Student: The target is an acetyltransferase (GNAT) domain-containing protein from Bacteroidota, possibly just one domain of it: MDLSDFTFSSMNEDDDLSDFDCDDEEMNEFFKEDSKKFQSEKITNTYLFKEGNRIVAFFSISNDCLNDLGYENNIWNKLHRKIKLPNEKRIRQYPAVKITRLGIDKEYQGKGLSHQLLDFIKGWTFIQHKPACRLLILDAYNHPKQTEMYQKNDFTFLLNSDENDKHRFMYFDLMRLE

The starting design is a 78-residue minibinder: MSLSFSSSSSSHLRTILRFLAAAAISGDKKRARDILKKQNLDKSDYEELKRLAEEAKEKHGGKVSLQVVLEVIKAFLS

The two are predicted to dock like this:
Amino acid sequence: MDLSDFTFSSMNEDDDLSDFDCDDEEMNEFFKEDSKKFQSEKITNTYLFKEGNRIVAFFSISNDCLNDLGYENNIWNKLHRKIKLPNEKRIRQYPAVKITRLGIDKEYQGKGLSHQLLDFIKGWTFIQHKPACRLLILDAYNHPKQTEMYQKNDFTFLLNSDENDKHRFMYFDLMRLE
Amino acid sequence: MSLSFSSSSSSHLRTILRFLAAAAISGDKKRARDILKKQNLDKSDYEELKRLAEEAKEKHGGKVSLQVVLEVIKAFLS
Repeated sequence: MDLSDFTFSSMNEDDDLSDFDCDDEEMNEFFKEDSKKFQSEKITNTYLFKEGNRIVAFFSISNDCLNDLGYENNIWNKLHRKIKLPNEKRIRQYPAVKITRLGIDKEYQGKGLSHQLLDFIKGWTFIQHKPACRLLILDAYNHPKQTEMYQKNDFTFLLNSDENDKHRFMYFDLMRLE
Repeated sequence: MSLSFSSSSSSHLRTILRFLAAAAISGDKKRARDILKKQNLDKSDYEELKRLAEEAKEKHGGKVSLQVVLEVIKAFLS
């Protein structure tokens, strides 16, 4: 199954979200009940992949940043070296886009769409996001199935200290191969 | 004559470019080629994809990744 066969669009106020079911109550509630309000209040923007009138998948993003507040210097210095900026000036924050929610309808799950959706977000943000964005970031639910899926898609843990937390912080450098 | 534009092309080609960029950022040149093979594009579509990739490279940087995208597109033009 190929995600590029579906129609991509921004979510509109008149989109019918009622038939979507990703088999996750919190995700379904956000998408069906909250996402339009969050978008109108400029908290998140939500985007859709459709097959005809059927919503196959959605993702929601917000502007964010990664800064050095609350991190030990060795963690921030390691990140800064990995990012490889040519200027010797120390950067204390990187502009980012946070993937706040990501959902695939259960009728389309198990068909390779989740990694394609993450790849789309990388390419879409890399080319089209304004203002500047260096990183994609997310708080991954701390189960091996989810964290391994993000790692296979080249997301990296920033911290060891959140190893046992309910969620773990992960990032992807849009310029990683530059 | 509309040889420089296809009726489905502008929004669709930009979507294809986003998937090509994602493949390149992931280091997966084979996937970029496979994406293009499935799209059933004509020569004018490939020329427009090339132009869009060059514009993105100039505007947004990403010279290594978008050079890979350009190389894949050019292989379908040859």

How does it sit?

Tutor: Its first helix lies against the target helix bearing Asp119, Phe120, Gly123, Trp124, Phe126 and Ile127. Its second helix offers Arg31 and Lys38 to the target's Asp119 and Asp2, while its fourth meets the target's last residue, Glu178. All the structures and binding changes here are computed, not measured.

Student: Call the best design so far the reference. Would A21E/A22Q/L66R bind any differently from our starting reference?

Tutor: Yes, far more weakly, the model predicts. The binder's Ala21, Ala22 and Leu66 rest on the target's Ile127, Asp119 and Phe126, respectively, and the mutant has no reliable placement. Bulkier polar side chains may suit these close contacts poorly, though no single substitution can be blamed.

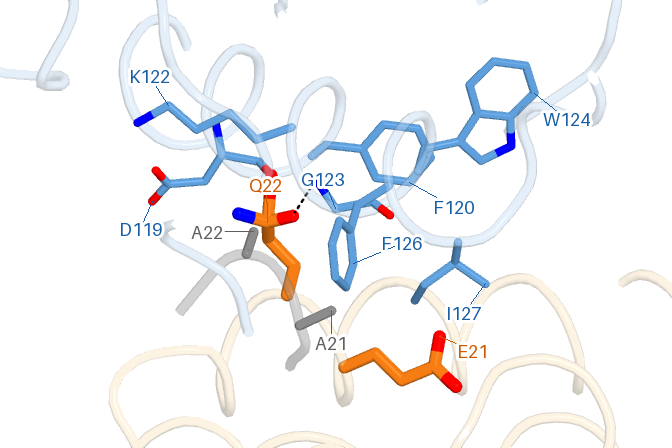
A21E and A22Q near target Asp119, Phe126 and Ile127, with old side chains gray, new ones orange and target residues blue. In every panel, a dashed line is a polar contact in that particular model; the text counts only contacts that most of the models share.

Student: Where does G62A belong: stronger binder, weaker binder or no change?

Tutor: Weaker, by prediction. The binder's Gly62 sits in a loop, only grazing the target's Phe126, Met175 and Glu178, yet alanine leaves the docking uncertain. Those contacts explain little; perhaps the loop needs glycine's backbone freedom.

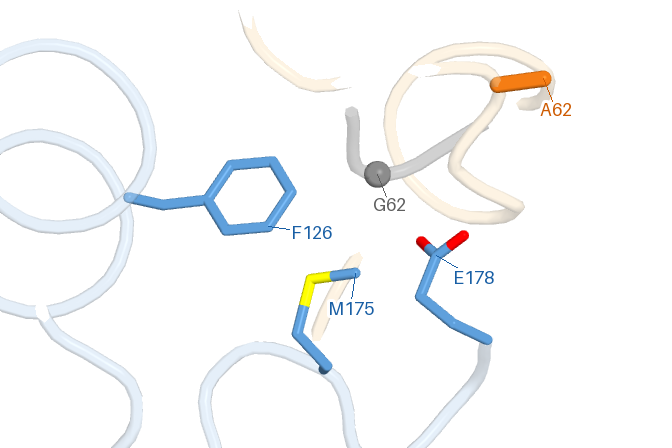
G62A laid onto the earlier pose, near target Phe126, Met175 and Glu178.

Student: Would L17M/F19Y/V64Y mature affinity?

Tutor: No, it is predicted to erode it sharply. The binder's Leu17 touches the target's Ile127, Phe19 nestles against Leu3, Ser4 and Phe120, and Val64 holds Glu178 through packing and a backbone hydrogen bond. No convincing complex emerges for the mutant. The tyrosines might crowd their sites, but the three effects cannot be separated.

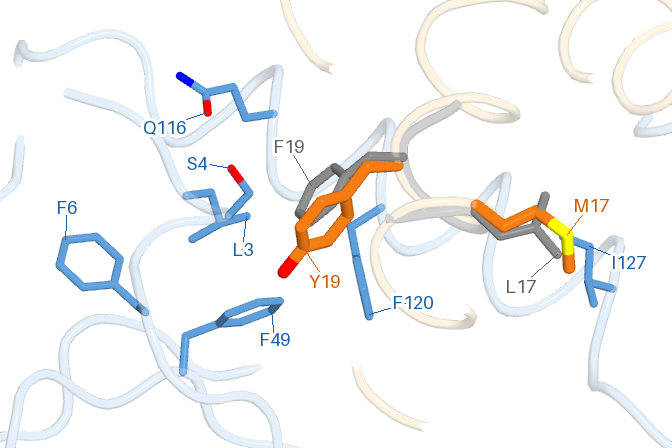
L17M and F19Y laid onto the earlier pose, near target Leu3, Ser4, Phe120 and Ile127.

Student: Would it bind better or worse after S4Y/A21V/K38R?

Tutor: Better, in the model, so this becomes the reference. Where Ala21 met only the target's Ile127, Val21 also reaches Gly123 and Phe126, plausibly filling spare hydrophobic space. Arg38 keeps lysine's salt bridge to the target's Asp2 and adds one to Asp5. The binder's Arg31 switches from Asp119 to Asp2, and its position 4 makes no lasting contact either way. The credit belongs to the set.

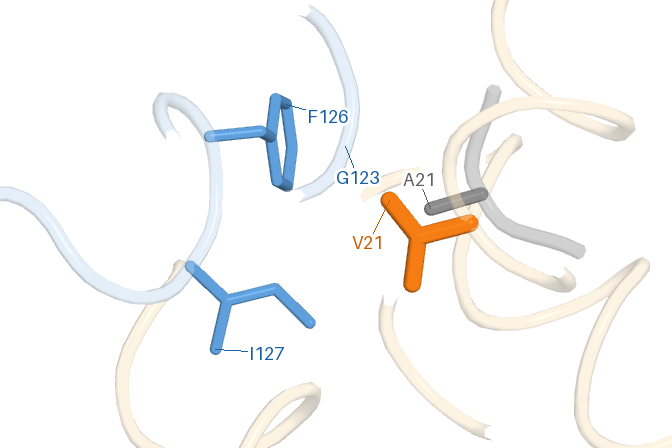
A21V beside target Gly123, Phe126 and Ile127.

Student: Is R31V/K63R/V64M an improvement or a regression?

Tutor: A large predicted regression, with no dependable pose. Valine cannot reproduce Arg31's salt bridge to the target's Asp2 or its hydrogen bond to Gln116. The binder's Lys63 lay against Phe126, Met175 and Glu178, and Val64's backbone bonded to Glu178, so disturbance there could matter too.

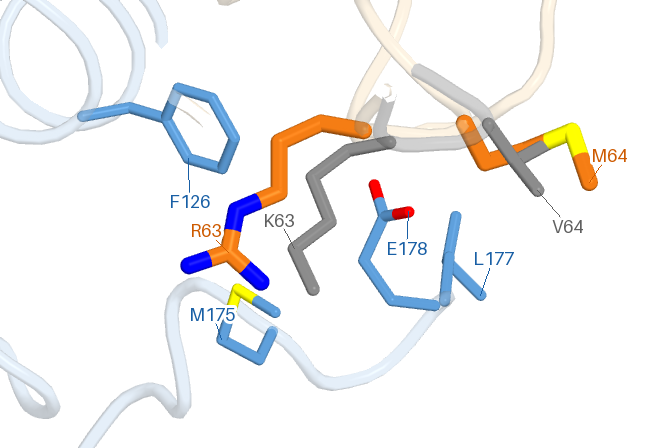
K63R and V64M laid onto the earlier pose, near target Phe126, Met175 and Glu178.

Student: Would R18E/F19V change how strongly it binds?

Tutor: Yes, computed binding is far weaker. The binder's Arg18 lies along the target's Phe120 and Trp124 and hydrogen-bonds to Gln128, while Phe19 fits among Leu3, Ser4, Phe49 and Phe120. The model cannot place the mutant with confidence. A carboxylate beside aromatic rings may be costly, as may losing the ring at 19.

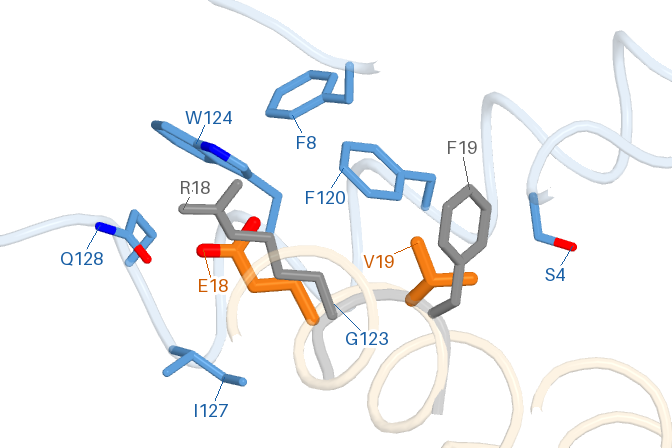
R18E and F19V laid onto the earlier pose, near target Ser4, Phe120, Trp124 and Gln128.

Student: Stronger, weaker or unchanged for F19I/S26W/S65K?

Tutor: Much weaker, as modelled, and the docking is unresolved. Besides swapping the ring at 19 for a branched chain, it puts bulky tryptophan where the binder's Ser26 skims the target's Asp119, Lys122, Arg176 and Leu177. It also removes Ser65's hydroxyl, which bonded to the target's Glu178. Any of these could contribute.

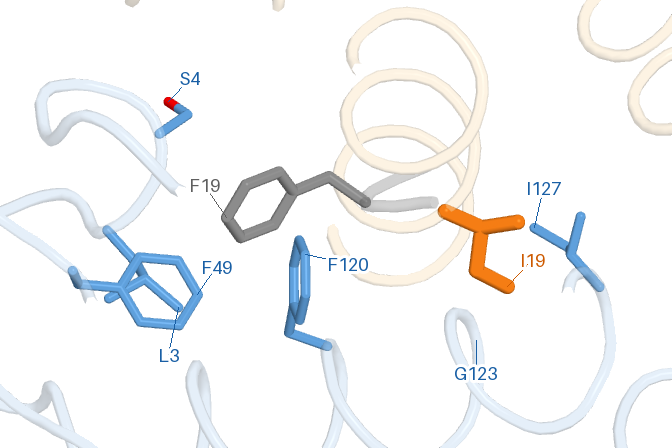
F19I near target Leu3, Ser4, Phe49 and Phe120.

Student: Does L17M by itself count as affinity maturation?

Tutor: No, predicted affinity falls steeply. The binder's Leu17 leans on the target's Ile127, and methionine yields no trustworthy pose. Leucine's compact, branched shape may matter, since hydrophobicity is retained. This substitution could also have sufficed to sink the earlier triple mutant containing it.

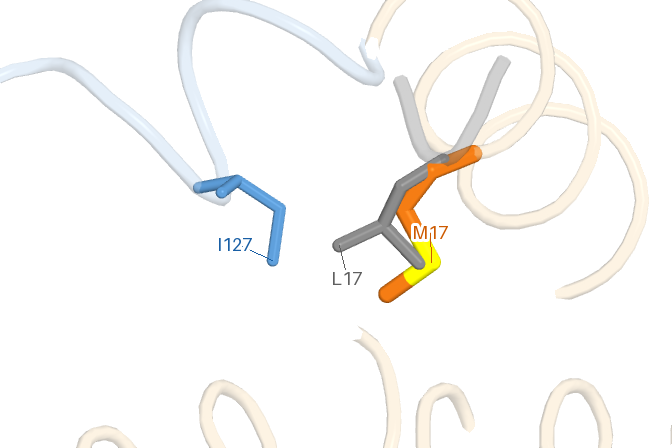
L17M beside target Ile127.

Student: Better or worse with R18K/F19M/S26L?

Tutor: Far worse, the model suggests, with no settled arrangement. Lysine keeps the charge at binder position 18 but may not reproduce arginine's contacts with the target's Trp124 and Gln128. Methionine gives up the ring against Phe120, and leucine enlarges the barely engaged Ser26. Which matters most is unclear.

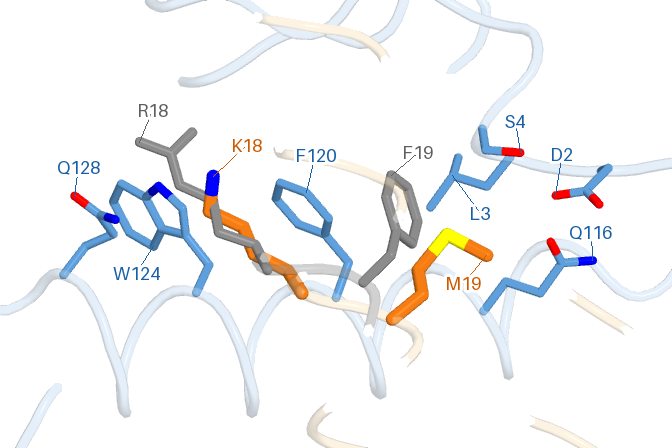
R18K and F19M near target Leu3, Phe120, Trp124 and Gln128.

Student: Does V21Y/Q39N improve on the reference or regress?

Tutor: It is predicted to regress badly, and its placement is uncertain. The binder's Val21 sits against the target's Gly123, Phe126 and Ile127, where tyrosine is probably too large. Shortening Gln39 may also cost its hydrogen bond to the target's Ser4.

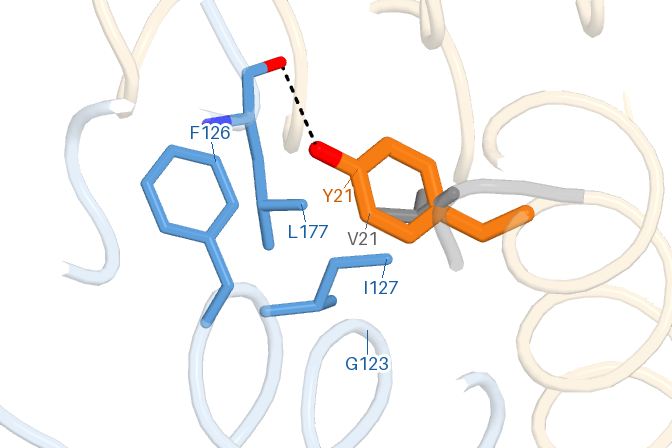
V21Y near target Gly123, Phe126, Ile127 and Leu177.

Student: Would A24K make any difference to binding?

Tutor: Yes, it is expected to bind far more weakly. The binder's Ala24, in the first helix, merely brushes the target's Leu177, yet lysine leaves no credible pose. The contacts don't account for this; the binder's own packing may be affected.

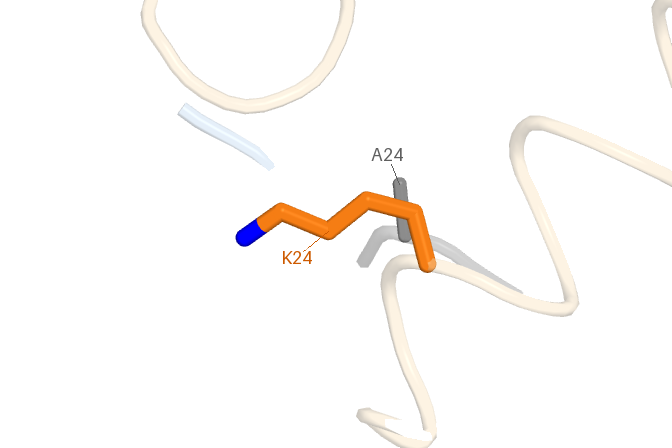
A24K, with no target residue close enough to be drawn.

Student: Which bin for R18P: stronger, weaker or no change?

Tutor: Much stronger, by prediction, making it the reference. Pro18 gives up arginine's hydrogen bond to the target's Gln128, keeps Phe120 and Trp124, and adds Gly123 and Ile127. The pose shifts: the binder's His12 bonds to the backbone of the target's Ser4, while salt bridges from Arg31 to Asp2 and Arg38 to Asp5 disappear. Proline often strains a helix, but a compact nonpolar residue seems to suit this hydrophobic surface.

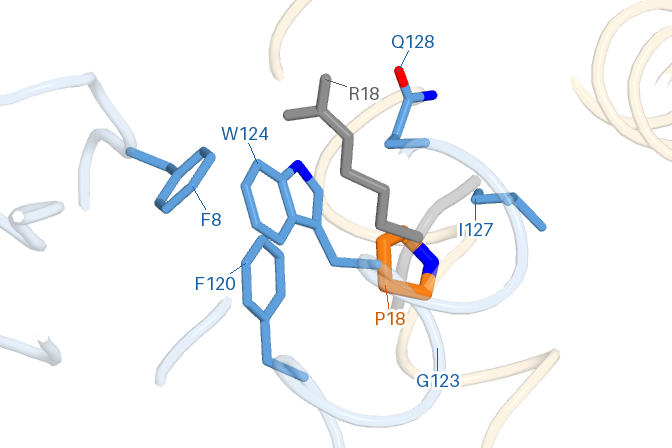
R18P near target Phe120, Gly123, Trp124 and Ile127.

Student: Is F19I/I25V/G27N affinity-maturing?

Tutor: No, modelled affinity drops greatly. Ile19 keeps the target's Ser4 and Phe120 but loses Leu3 and Gln116. Val25 touches only Leu177, where isoleucine reached Phe126, Phe172 and Arg176, and Asn27 loses glycine's faint touch on Leu177. The binder's Val21 also parts from Ile127. New hydrogen bonds at the target's tail apparently cannot offset the thinner packing.

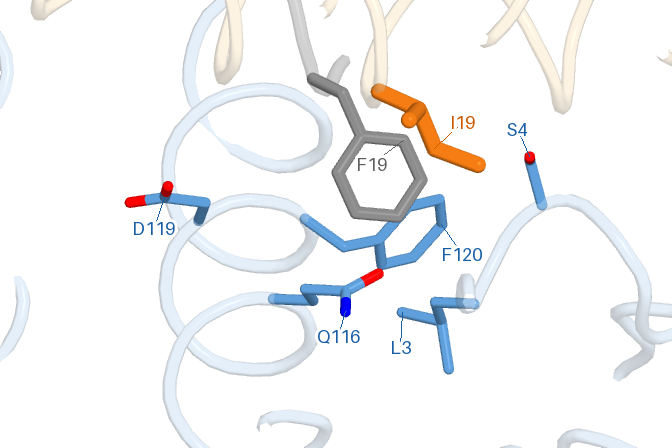
F19I near target Leu3, Ser4, Gln116 and Phe120.

Student: Should F19H/H60K/S65L bind better or worse?

Tutor: Better, according to the model, and it takes over as the reference. His19 retains a flat ring against the target's Leu3, Ser4 and Phe120, though not Gln116. Lys60 still touches Ile127 but bonds to the backbone of His129 instead of Ile127's. Leu65 gives up serine's bonds to Glu178 and just reaches Leu177. The pose moves, bringing the binder's Ala22 onto Phe120 and Ile25 onto Asp119 and Lys122, so the gain may reflect overall seating.

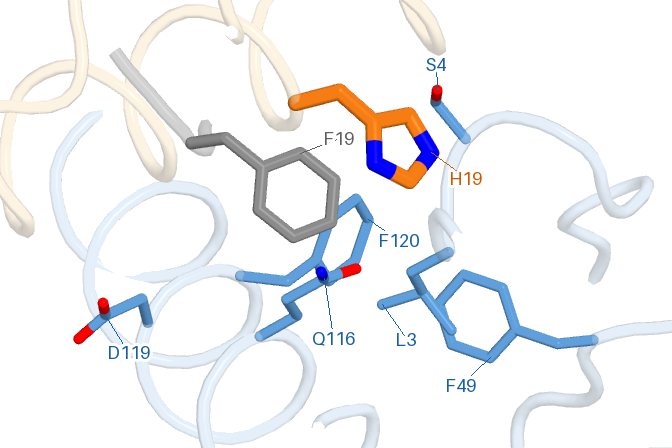
F19H near target Leu3, Ser4 and Phe120.

Student: And P18A/A56V, improvement or regression?

Tutor: A predicted improvement, and our new reference. Ala18 keeps the target's Phe120 and Trp124 while letting go of Ile127. Val56 adds Phe126 to alanine's contact with Ile127. The binder's Lys60 moves from Ile127 to Phe126, and Leu65 settles onto Leu177. Alanine may steady the helix while valine fills space, but neither is tested alone.

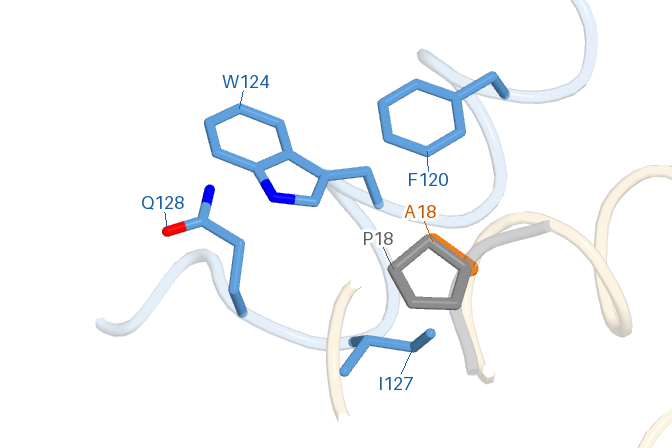
P18A near target Phe120, Trp124 and Ile127.

Student: Would I25N/R38D/Q39N bind differently from that reference?

Tutor: Yes, more weakly, the prediction says. Asn25 keeps the target's Leu177 but trades isoleucine's packing on Asp119 and Lys122 for a hydrogen bond to Asp119. Arg38 had regained its salt bridge with the target's Asp5; Asp38 puts a like charge there instead. Asn39 loses a faint contact with the target's Ser4. Repulsion and reduced packing are plausible causes.

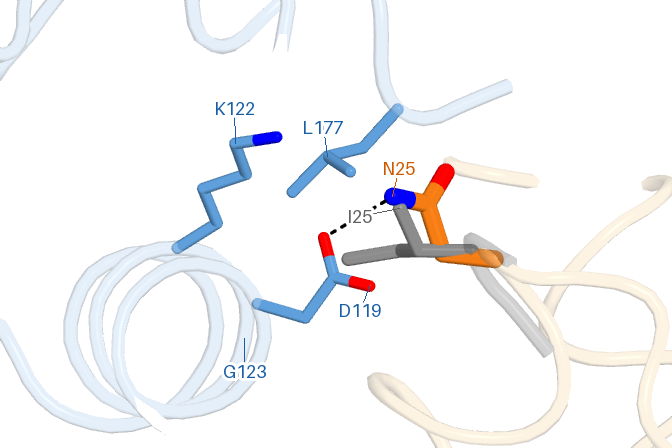
I25N near target Asp119, Lys122 and Leu177.

Student: Which design is best overall?

Tutor: The one reached with P18A/A56V, which has a confidently modelled interface and is predicted to bind far better than the start. In all, it carries S4Y/R18A/F19H/A21V/K38R/A56V/H60K/S65L: MSLYFSSSSSSHLRTILAHLVAAAISGDKKRARDILKRQNLDKSDYEELKRLAEEVKEKKGGKVLLQVVLEVIKAFLS

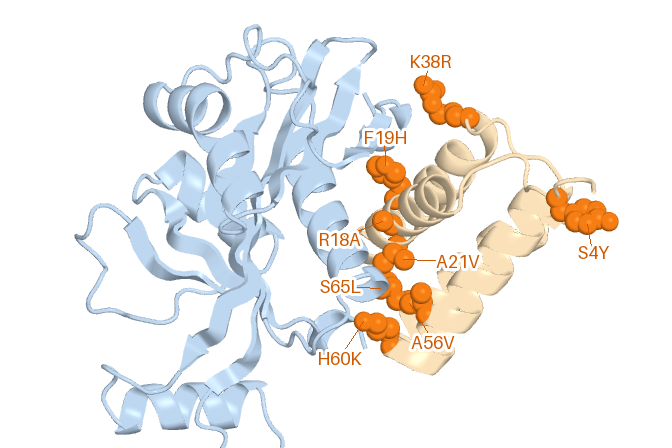
The final complex, target pale blue and binder pale orange, with side chains that differ from the start as orange spheres.

Student: So what does this target want from a binder?

Tutor: The predictions favor compact nonpolar side chains over the target's Phe120, Gly123, Trp124, Phe126 and Ile127: leucine at binder position 17, alanine or proline at 18, and valine at 21 and 56. They favor a histidine or phenylalanine ring at 19, and isoleucine at 25. Around that core, the preferred design has Arg31 and Arg38 facing the target's Asp2 and Asp5, Lys60 bonding to His129's backbone, and Leu65 on Leu177. Many of these preferences are inferred from combined substitutions.

The clearest things to avoid are methionine at 17, lysine at 24 and alanine in place of Gly62, each predicted to hurt on its own. More tentatively, avoid large or charged residues at 21, non-aromatic ones at 19, and negative charge at 38.